# Fitting a minibinder to CHIT_2

A surface that mixes aromatic rings with charged groups poses a chemical problem: a binder must cover the greasy parts without stranding polar atoms away from water. This site on CHIT_2, a protein from Pancrustacea, presented such a mixture to an 88-residue helical minibinder. All structures and binding effects here came from computation, and none was measured.

Target sequence: MKTFIVVAAVLVAGASAQDSFKCPDDFGFYPHHISCDKYWKCDNNVAELKTCGNGLAFDASDSKFLTENCDYIHNVECGERSQLEPPISTPHCERLYGIFADDKKCDTFWNCWNGEASRYQCSPGLAYDREARVCMWADQVPECRNEGLNN

Starting binder: SERERLRREFLRALRRFRRRVRRARSPEEFRRIVEEFERELAALYPEESEAVRRHVLEPAYLELHPPGSESGERRRAYLRAYLEYRAQ

Here is the predicted structure of the unmutated complex.
Amino acid sequence: MKTFIVVAAVLVAGASAQDSFKCPDDFGFYPHHISCDKYWKCDNNVAELKTCGNGLAFDASDSKFLTENCDYIHNVECGERSQLEPPISTPHCERLYGIFADDKKCDTFWNCWNGEASRYQCSPGLAYDREARVCMWADQVPECRNEGLNN
Amino acid sequence: SERERLRREFLRALRRFRRRVRRARSPEEFRRIVEEFERELAALYPEESEAVRRHVLEPAYLELHPPGSESGERRRAYLRAYLEYRAQ
Repeated sequence: MKTFIVVAAVLVAGASAQDSFKCPDDFGFYPHHISCDKYWKCDNNVAELKTCGNGLAFDASDSKFLTENCDYIHNVECGERSQLEPPISTPHCERLYGIFADDKKCDTFWNCWNGEASRYQCSPGLAYDREARVCMWADQVPECRNEGLNN
Repeated sequence: SERERLRREFLRALRRFRRRVRRARSPEEFRRIVEEFERELAALYPEESEAVRRHVLEPAYLELHPPGSESGERRRAYLRAYLEYRAQ
């Protein structure tokens, strides 16, 4: 009497039977139909699926399809391309690429490149505004105006 | 309030700046767009030094050149040309 329990391996979501793409021209860069952070590079009528990187998305605004252009997610109109890969986080970096506010200090933000965080500090009197993504006068940054109330 | 009004005006100008600078096609157009926005900032915050107002934009300049972007490399070059011009 032996009961065999086959524990199914956890399948990492991957492109096993991936999308195919017929190149509209012999050369060009085309948006992926669902993933905002993926695109097709066509070269000699051969399509290669490309990923922008964690924190970036493919900017499909070139009507001639000649621009290989990944940009920060907040700068891209994803539209119906509603999917992004999950965040890959490291200390101070929500995603591998991006510019992120510090969790605690109002005057501190981090520039993230491949998960490596570089610390930046706004000049005295300025605070990093997460919504505007600039250093801004601290009395005009809503989350930092009531600093005394959060002591 | 005055702070809320200034914030709204600043955000409006910032959105306009971001849209325009991303579409710039020459160093001269890029410089014009930056100089126009710097004048808008000076009008909103006339008592602040030029150095402080320019520091406001530091994170927006970092956003101009994401990795793996042909347009990002072009914008990095335009920013370099502007900063060299400004240093004269």

Each trial made a few swaps in the binder and was compared with the parent sequence, the best design up to that point.

## The ends of the long interface helices

Trial 1 tried p.Glu63Lys/p.Arg75Tyr; predicted binding dropped sharply. Glu63, in binder helix 3, had formed a salt bridge with target Arg133, hydrogen-bonded to His74 and rested against Tyr72 and Ile99. Lysine reversed the charge and only grazed Ile99. In helix 4, tyrosine gave up Arg75's salt bridge to target Asp71. Either broken charge pair could have been costly.

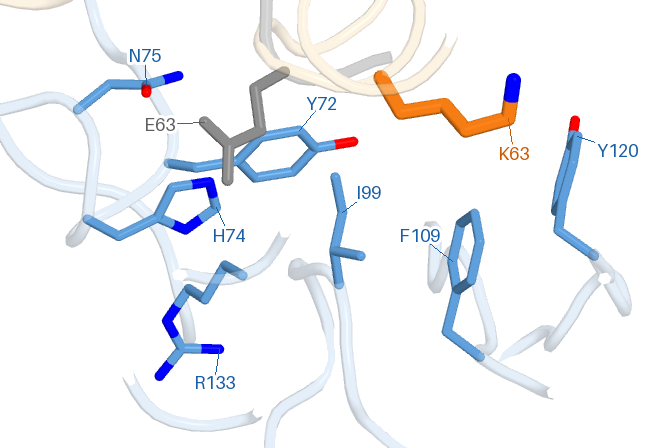
The p.Glu63Lys swap near target Tyr72, His74 and Arg133, with the old side chain gray, the new one orange and target residues blue. In every panel, a dashed line is a polar contact in that particular model; the discussion ignores those that don't recur across predictions.

The short version for trial 2, p.Arg3Tyr/p.Leu6Tyr/p.Arg7Thr: binding was predicted to worsen. Arg7, in helix 1, had paired with target Asp129 and Glu131 and hydrogen-bonded to the Gln140 backbone. Short, neutral threonine did none of this, a plausible source of the loss. Tyr3 kept contact with target Asp139 and added Gln140, while position 6 remained peripheral.

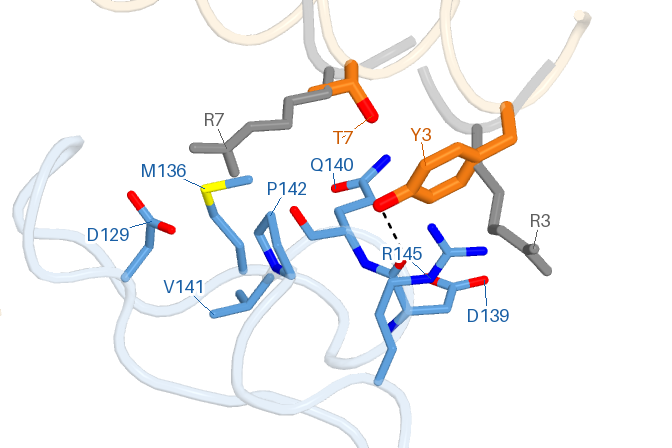
The p.Arg7Thr and p.Arg3Tyr swaps with target Asp129, Asp139 and Gln140.

Trial 3 assessed p.Leu6Ser/p.Tyr45Leu. The computed verdict was a large loss. The binder's loop residue Tyr45 had lain against target Trp137 and Gln140, hydrogen-bonding to the latter. Leucine, with no polar group, retained only Trp137. Ser6 lost a marginal contact, though serine's weaker preference for helices may also have mattered.

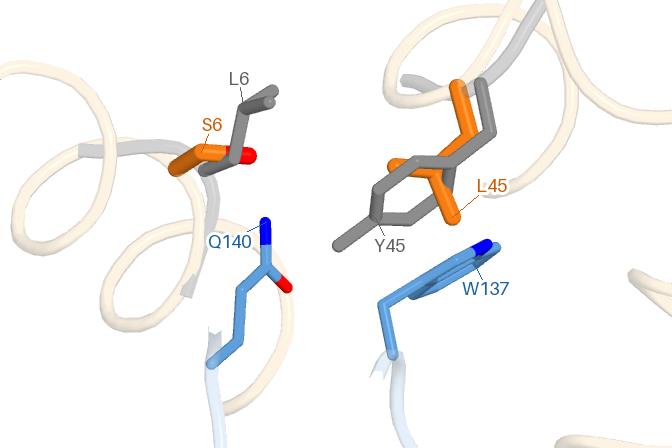
The p.Tyr45Leu and p.Leu6Ser swaps with target Trp137 and Gln140.

With p.Glu63Phe/p.Gly68Ala in trial 4, modelled binding fell steeply. Phe63 settled against target Ile99, Phe109, Asn111 and Tyr120, abandoning His74 and Arg133. Ala68, in the following loop, merely brushed target Trp113. New hydrophobic contact apparently did not repay the lost polar bonds, although replacing a flexible glycine could have contributed.

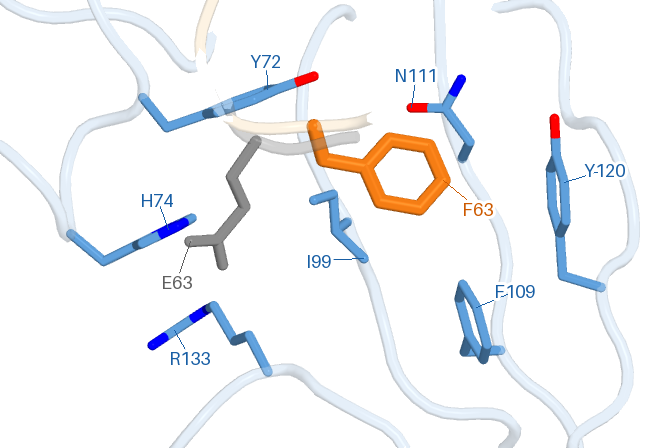
The p.Glu63Phe swap among target His74, Ile99, Phe109, Tyr120 and Arg133.

## The helix 1 arginines and the loop after helix 3

For trial 5, p.Arg18Ile/p.Pro67Trp, the prediction was much worse binding. Arg18, in helix 1, had donated hydrogen bonds to the backbone of target Ala132 and Arg133, which an isoleucine side chain cannot do. The loop's Pro67 had nestled against target Leu56, Tyr97 and Trp113. Tryptophan, despite its size, met only Trp113, and backbone bonds farther along the binder disappeared, suggesting a disturbed loop.

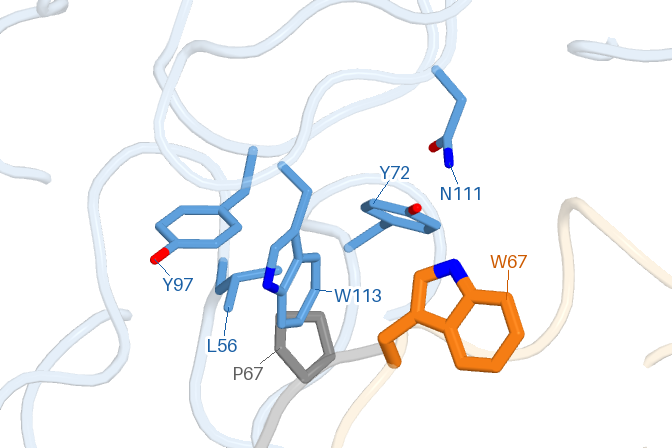
The p.Pro67Trp swap with target Leu56, Tyr97 and Trp113.

Trial 6 examined p.Arg7Gln/p.Ala60Ser/p.Leu62Arg and returned a large predicted loss. Gln7 touched target Met136 and Gln140 but had no charge to offer Asp129 or Glu131. In helix 3, Arg62 kept leucine's contacts with target Asn111 and Tyr120 but lost Phe109, whose ring probably suited a nonpolar neighbour better. Ser60 gave up only faint contacts.

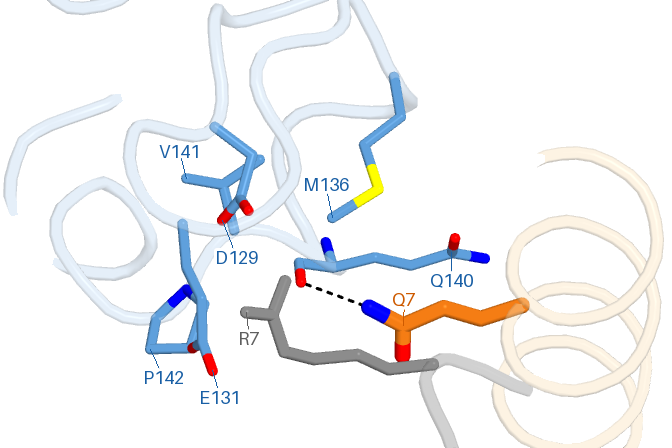
The p.Arg7Gln swap with target Asp129, Glu131, Met136 and Gln140.

Trial 7 tried p.Arg7Ile/p.Arg18Tyr/p.Glu48Tyr; binding dropped heavily, per the model. Ile7 leaned on target Gln140 without any salt bridge, and Tyr18 only skimmed Ala132 and Arg133. In a binder loop, Tyr48 still touched target Trp137 but lacked glutamate's hydrogen bond to it. All three swaps removed polar bonds, so none could be singled out.

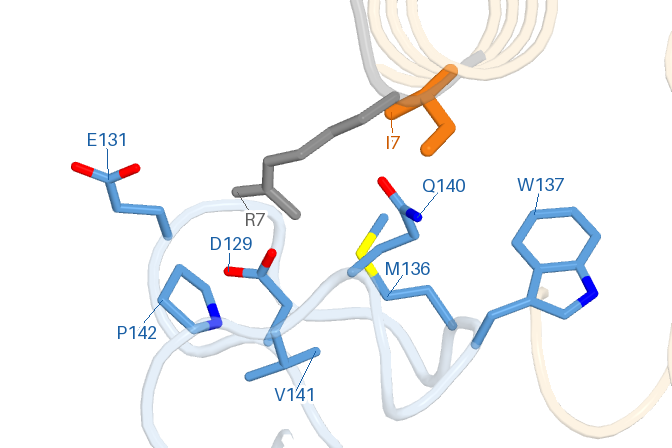
The p.Arg7Ile swap with target Asp129, Glu131 and Gln140.

The short version for trial 8, p.Arg22His/p.Ala60Gln/p.Glu63Val: far weaker expected binding. Histidine lost the salt bridge to target Asp59 and the bond to the target's Asn75 backbone that Arg22 had made from helix 1. Val63 touched target Ile99 and Tyr120 but left His74 and Arg133, while Gln60 hardly engaged. Again, the lost charge pairs offered a likely explanation.

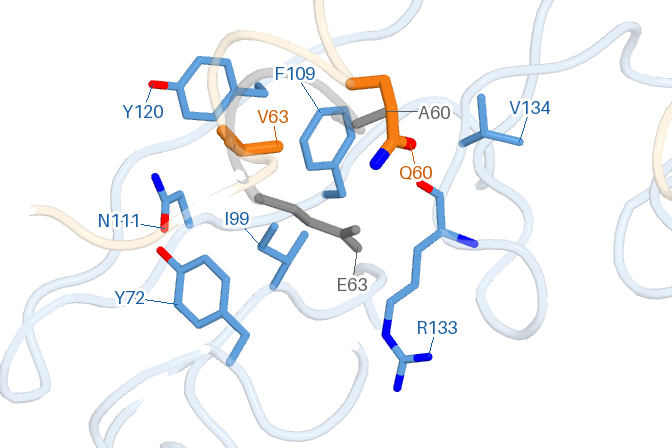
The p.Glu63Val and p.Ala60Gln swaps with target Ile99, Tyr120, Arg133 and Val134.

Trial 9 assessed p.Glu63Tyr/p.Pro67His/p.Arg75Asn. The modelled verdict was a heavy loss. Tyr63 lay against target Ile99 and Tyr120 without glutamate's polar bonds. His67 kept only a trace of proline's contact with target Trp113, and the binder's new Asn75 no longer paired with target Asp71. Three neighbouring points of attachment had thus given way together.

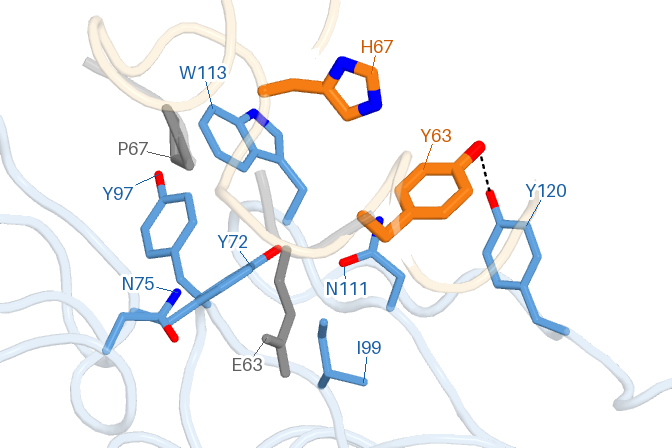
The p.Glu63Tyr and p.Pro67His swaps with target Ile99, Trp113 and Tyr120.

## The middle of helix 3 and the flanking contacts

With p.Glu58Leu/p.Tyr61Leu in trial 10, predicted binding declined. Leu58 gained contact with target Phe109 and Tyr120, where glutamate had scarcely reached, and position 61 stayed off the target. These local contacts did not explain the result. Backbone hydrogen bonds from binder Val56, Ser69 and Glu70 disappeared, hinting at an indirect shift.

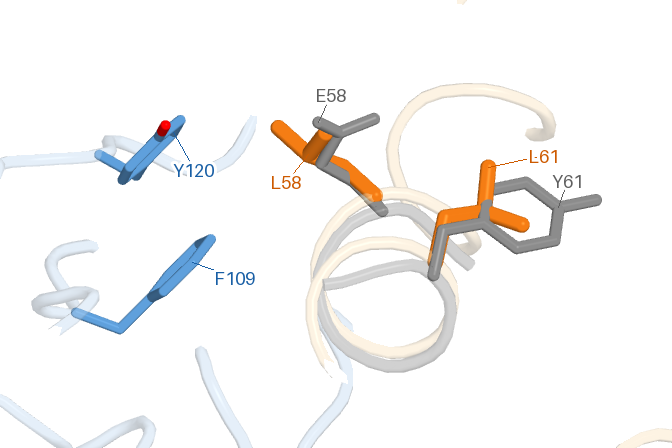
The p.Glu58Leu and p.Tyr61Leu swaps with target Phe109 and Tyr120.

For trial 11, p.Val56Ile/p.Pro67Asp, the forecast was worse binding. Ile56, in helix 3, preserved valine's contacts with target Cys135 and Trp137, including the backbone bond. Asp67 lost target Leu56 and only brushed Tyr97 and Trp113. A charge on this hydrophobic patch seemed the likelier culprit, though binder Tyr45 also lost its hold on target Gln140.

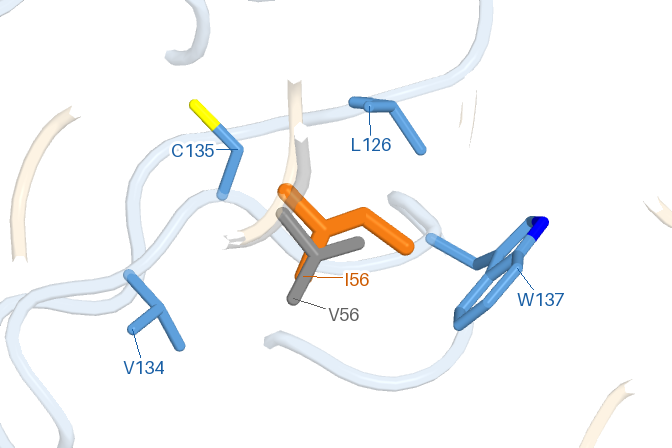
The p.Val56Ile swap with target Leu126, Cys135 and Trp137.

Trial 12 examined p.Phe10Tyr/p.Arg18Val/p.Pro66Asp. The computed result was a large loss, with no reliable bound arrangement from which to read new contacts. In the parent sequence, helix 1's Phe10 had covered target Val134 and Met136, Arg18 had bonded to the target backbone, and the loop's Pro66 had rested on target Asp71 and Tyr72. Repulsion between the two aspartates was one possible cause.

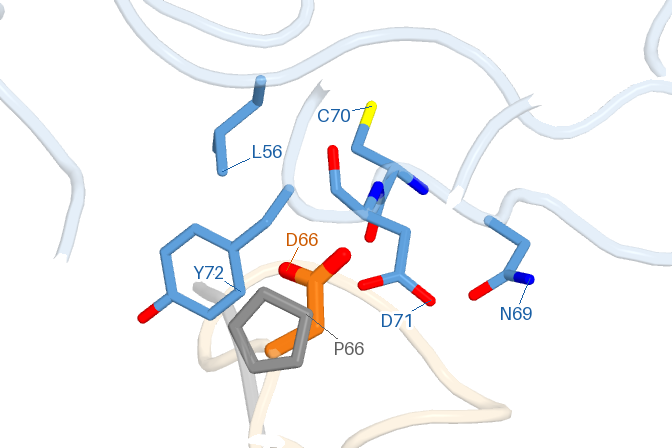
The p.Pro66Asp swap, with the variant laid onto the earlier design's pose, beside target Asp71 and Tyr72.

Trial 13 tried p.Arg7Lys/p.Glu63Tyr; modelled binding fell sharply. Lys7 retained the salt bridge to target Asp129 and the bond to the Gln140 backbone, but lost Glu131. This time Tyr63 lay against glutamate's old partners, target Tyr72, His74, Ile99 and Arg133, without the hydrogen bond or salt bridge. Filling the same space appeared insufficient, although lysine may have shared the blame.

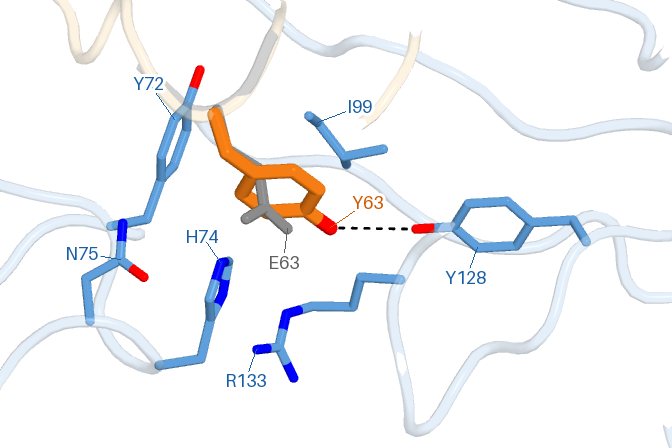
The p.Glu63Tyr swap with target Tyr72, His74, Ile99 and Arg133.

## Helix 3 and helix 1 around the Cys135 strand

The short version for trial 14, p.Val56Ile/p.Pro59Leu: much poorer predicted binding. Pro59, in helix 3, had fitted against target Phe109, Tyr128, Val134 and Cys135. Leucine kept only Phe109 and Cys135. Ile56 now touched target Leu126 and Trp137 but lost its backbone bond to Cys135. That bond had survived the same swap in trial 11, suggesting that the bulkier Leu59 displaced the helix.

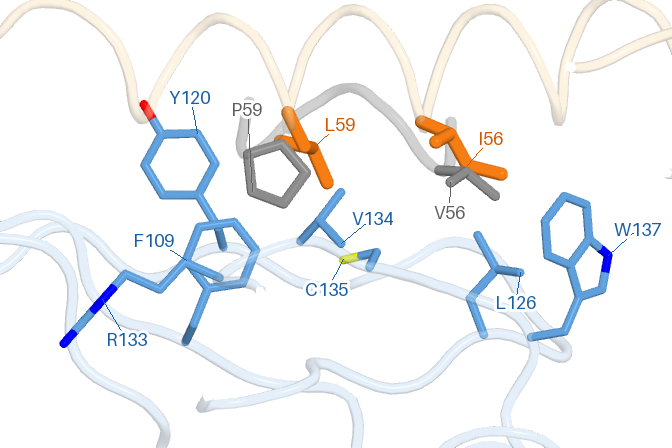
The p.Pro59Leu and p.Val56Ile swaps with target Phe109, Leu126, Cys135 and Trp137.

Trial 15 assessed p.His55Asn/p.His65Ile. The predicted verdict was a gain. Asn55, in helix 3, kept histidine's hydrogen bond to target Ser123, added one to that residue's backbone and touched Cys122. A compact amide, able to donate and accept hydrogen bonds, plausibly suited this loop. The binder's Ile65 had no lasting target contact, where histidine had grazed Trp113, but an indirect benefit remained possible. Both swaps entered the parent sequence.

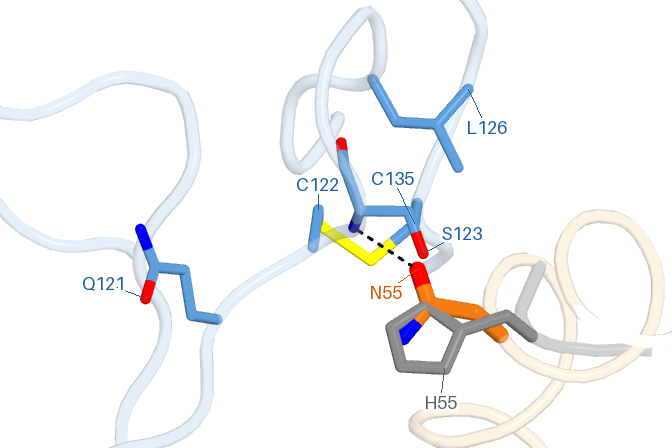
The p.His55Asn swap with target Cys122, Ser123 and Leu126.

With p.Tyr61Phe/p.Ile65Pro in trial 16, expected binding dropped steeply. Position 61 remained clear of the target and Pro65 only brushed target Trp113, so direct contacts explained little. Binder Val56 lost its backbone bond to target Cys135. A third consecutive proline, ahead of Pro66 and Pro67, may have constrained the loop unfavourably.

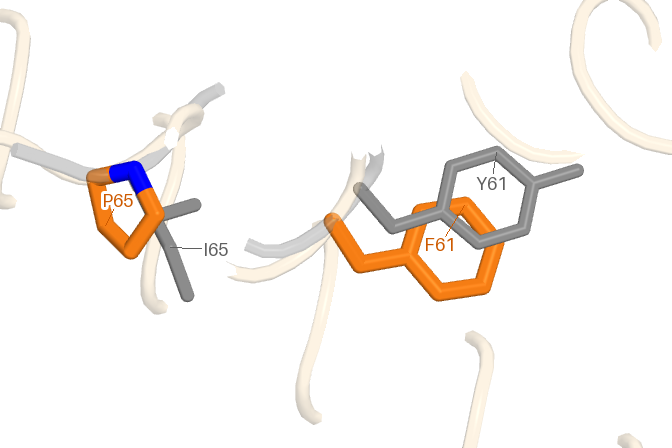
The p.Ile65Pro and p.Tyr61Phe swaps, with no target residue close enough to be drawn.

For trial 17, p.Glu58Leu/p.Pro59Thr/p.Tyr61Phe, the prediction was better binding. Thr59 kept proline's contacts with target Phe109 and Cys135, lost Tyr128 and Val134, and hydrogen-bonded to the Cys135 backbone as binder Val56 ceased to. Unlike leucine, threonine offered a small side chain with a hydroxyl, perhaps a better match for this strand. Leu58 lost glutamate's contact with target Tyr120, and Phe61 stayed off the target. Both had appeared in losing trials, which pointed toward Thr59 without isolating it. All three swaps were carried forward.

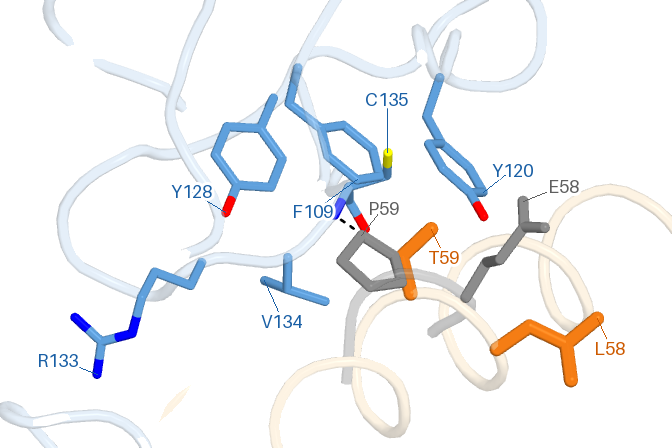
The p.Pro59Thr and p.Glu58Leu swaps with target Phe109, Tyr120, Val134 and Cys135.

Trial 18 examined p.Arg7Lys/p.Leu14Tyr, and the computed verdict was a large loss. Lys7 kept the bond to the target's Gln140 backbone but, unlike in trial 13, lost the Asp129 salt bridge. Tyr14 touched target Val134 as leucine had, while binder Arg18 lost its backbone bonds to target Ala132 and Arg133. The larger ring may have unsettled helix 1, or lysine may have anchored it less well.

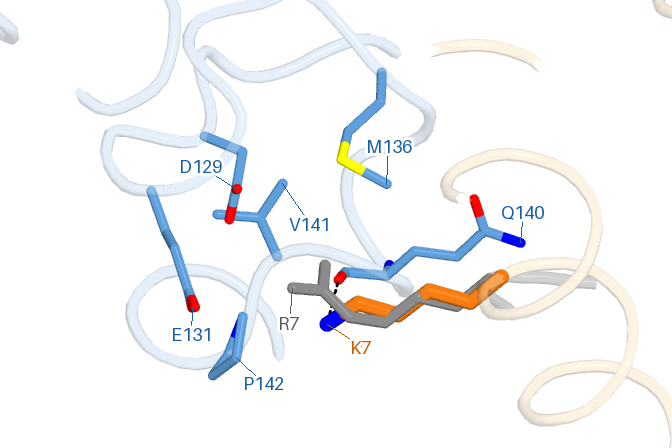
The p.Arg7Lys swap with target Asp129, Met136 and Gln140.

## The interface as a whole

The best design came from trial 17 and carried p.His55Asn/p.Glu58Leu/p.Pro59Thr/p.Tyr61Phe/p.His65Ile. It was predicted to bind better than the start, with a confidently modelled interface.

Final binder: SERERLRREFLRALRRFRRRVRRARSPEEFRRIVEEFERELAALYPEESEAVRRNVLLTAFLELIPPGSESGERRRAYLRAYLEYRAQ

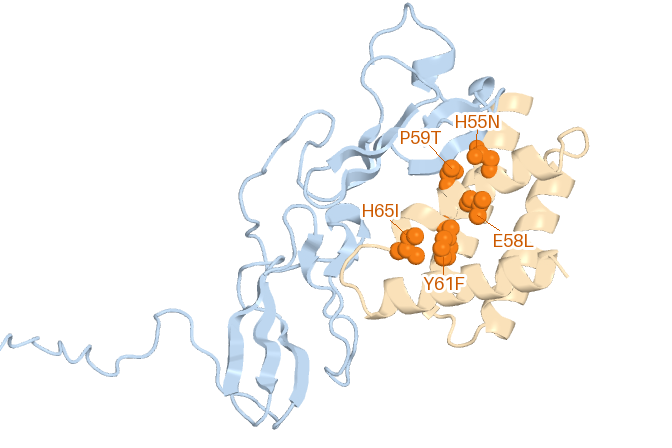
The whole final complex, with the target pale blue, the binder pale orange and side chains that differ from the start as orange spheres.

The predictions favoured a hydrophobic centre held by specific polar bonds, although every trial combined swaps and individual roles remained inferences. Binder Phe10, Leu14, Val52 and Val56 covered target Val134, Met136, Leu126 and Trp137. Binder Leu62 met target Ile99 and Phe109, while Pro66 and Pro67 fitted the patch formed by target Leu56, Tyr72, Tyr97 and Trp113.

Around that centre, the predictions favoured arginine at binder position 7 for target Asp129, and glutamate at 63 for target His74 and Arg133; every variant replacing either fared worse. They also favoured keeping Arg18 and Arg22 as long hydrogen-bond donors, and Tyr45 and Glu48 as partners for target Gln140 and Trp137. Small polar side chains, Asn55 and Thr59, appeared to suit the target backbone at Ser123 and Cys135.

The changes to avoid, by these predictions, were trading charge pairs for hydrophobic bulk, putting leucine at 59 or proline at 65, and replacing the loop prolines with charged or aromatic residues.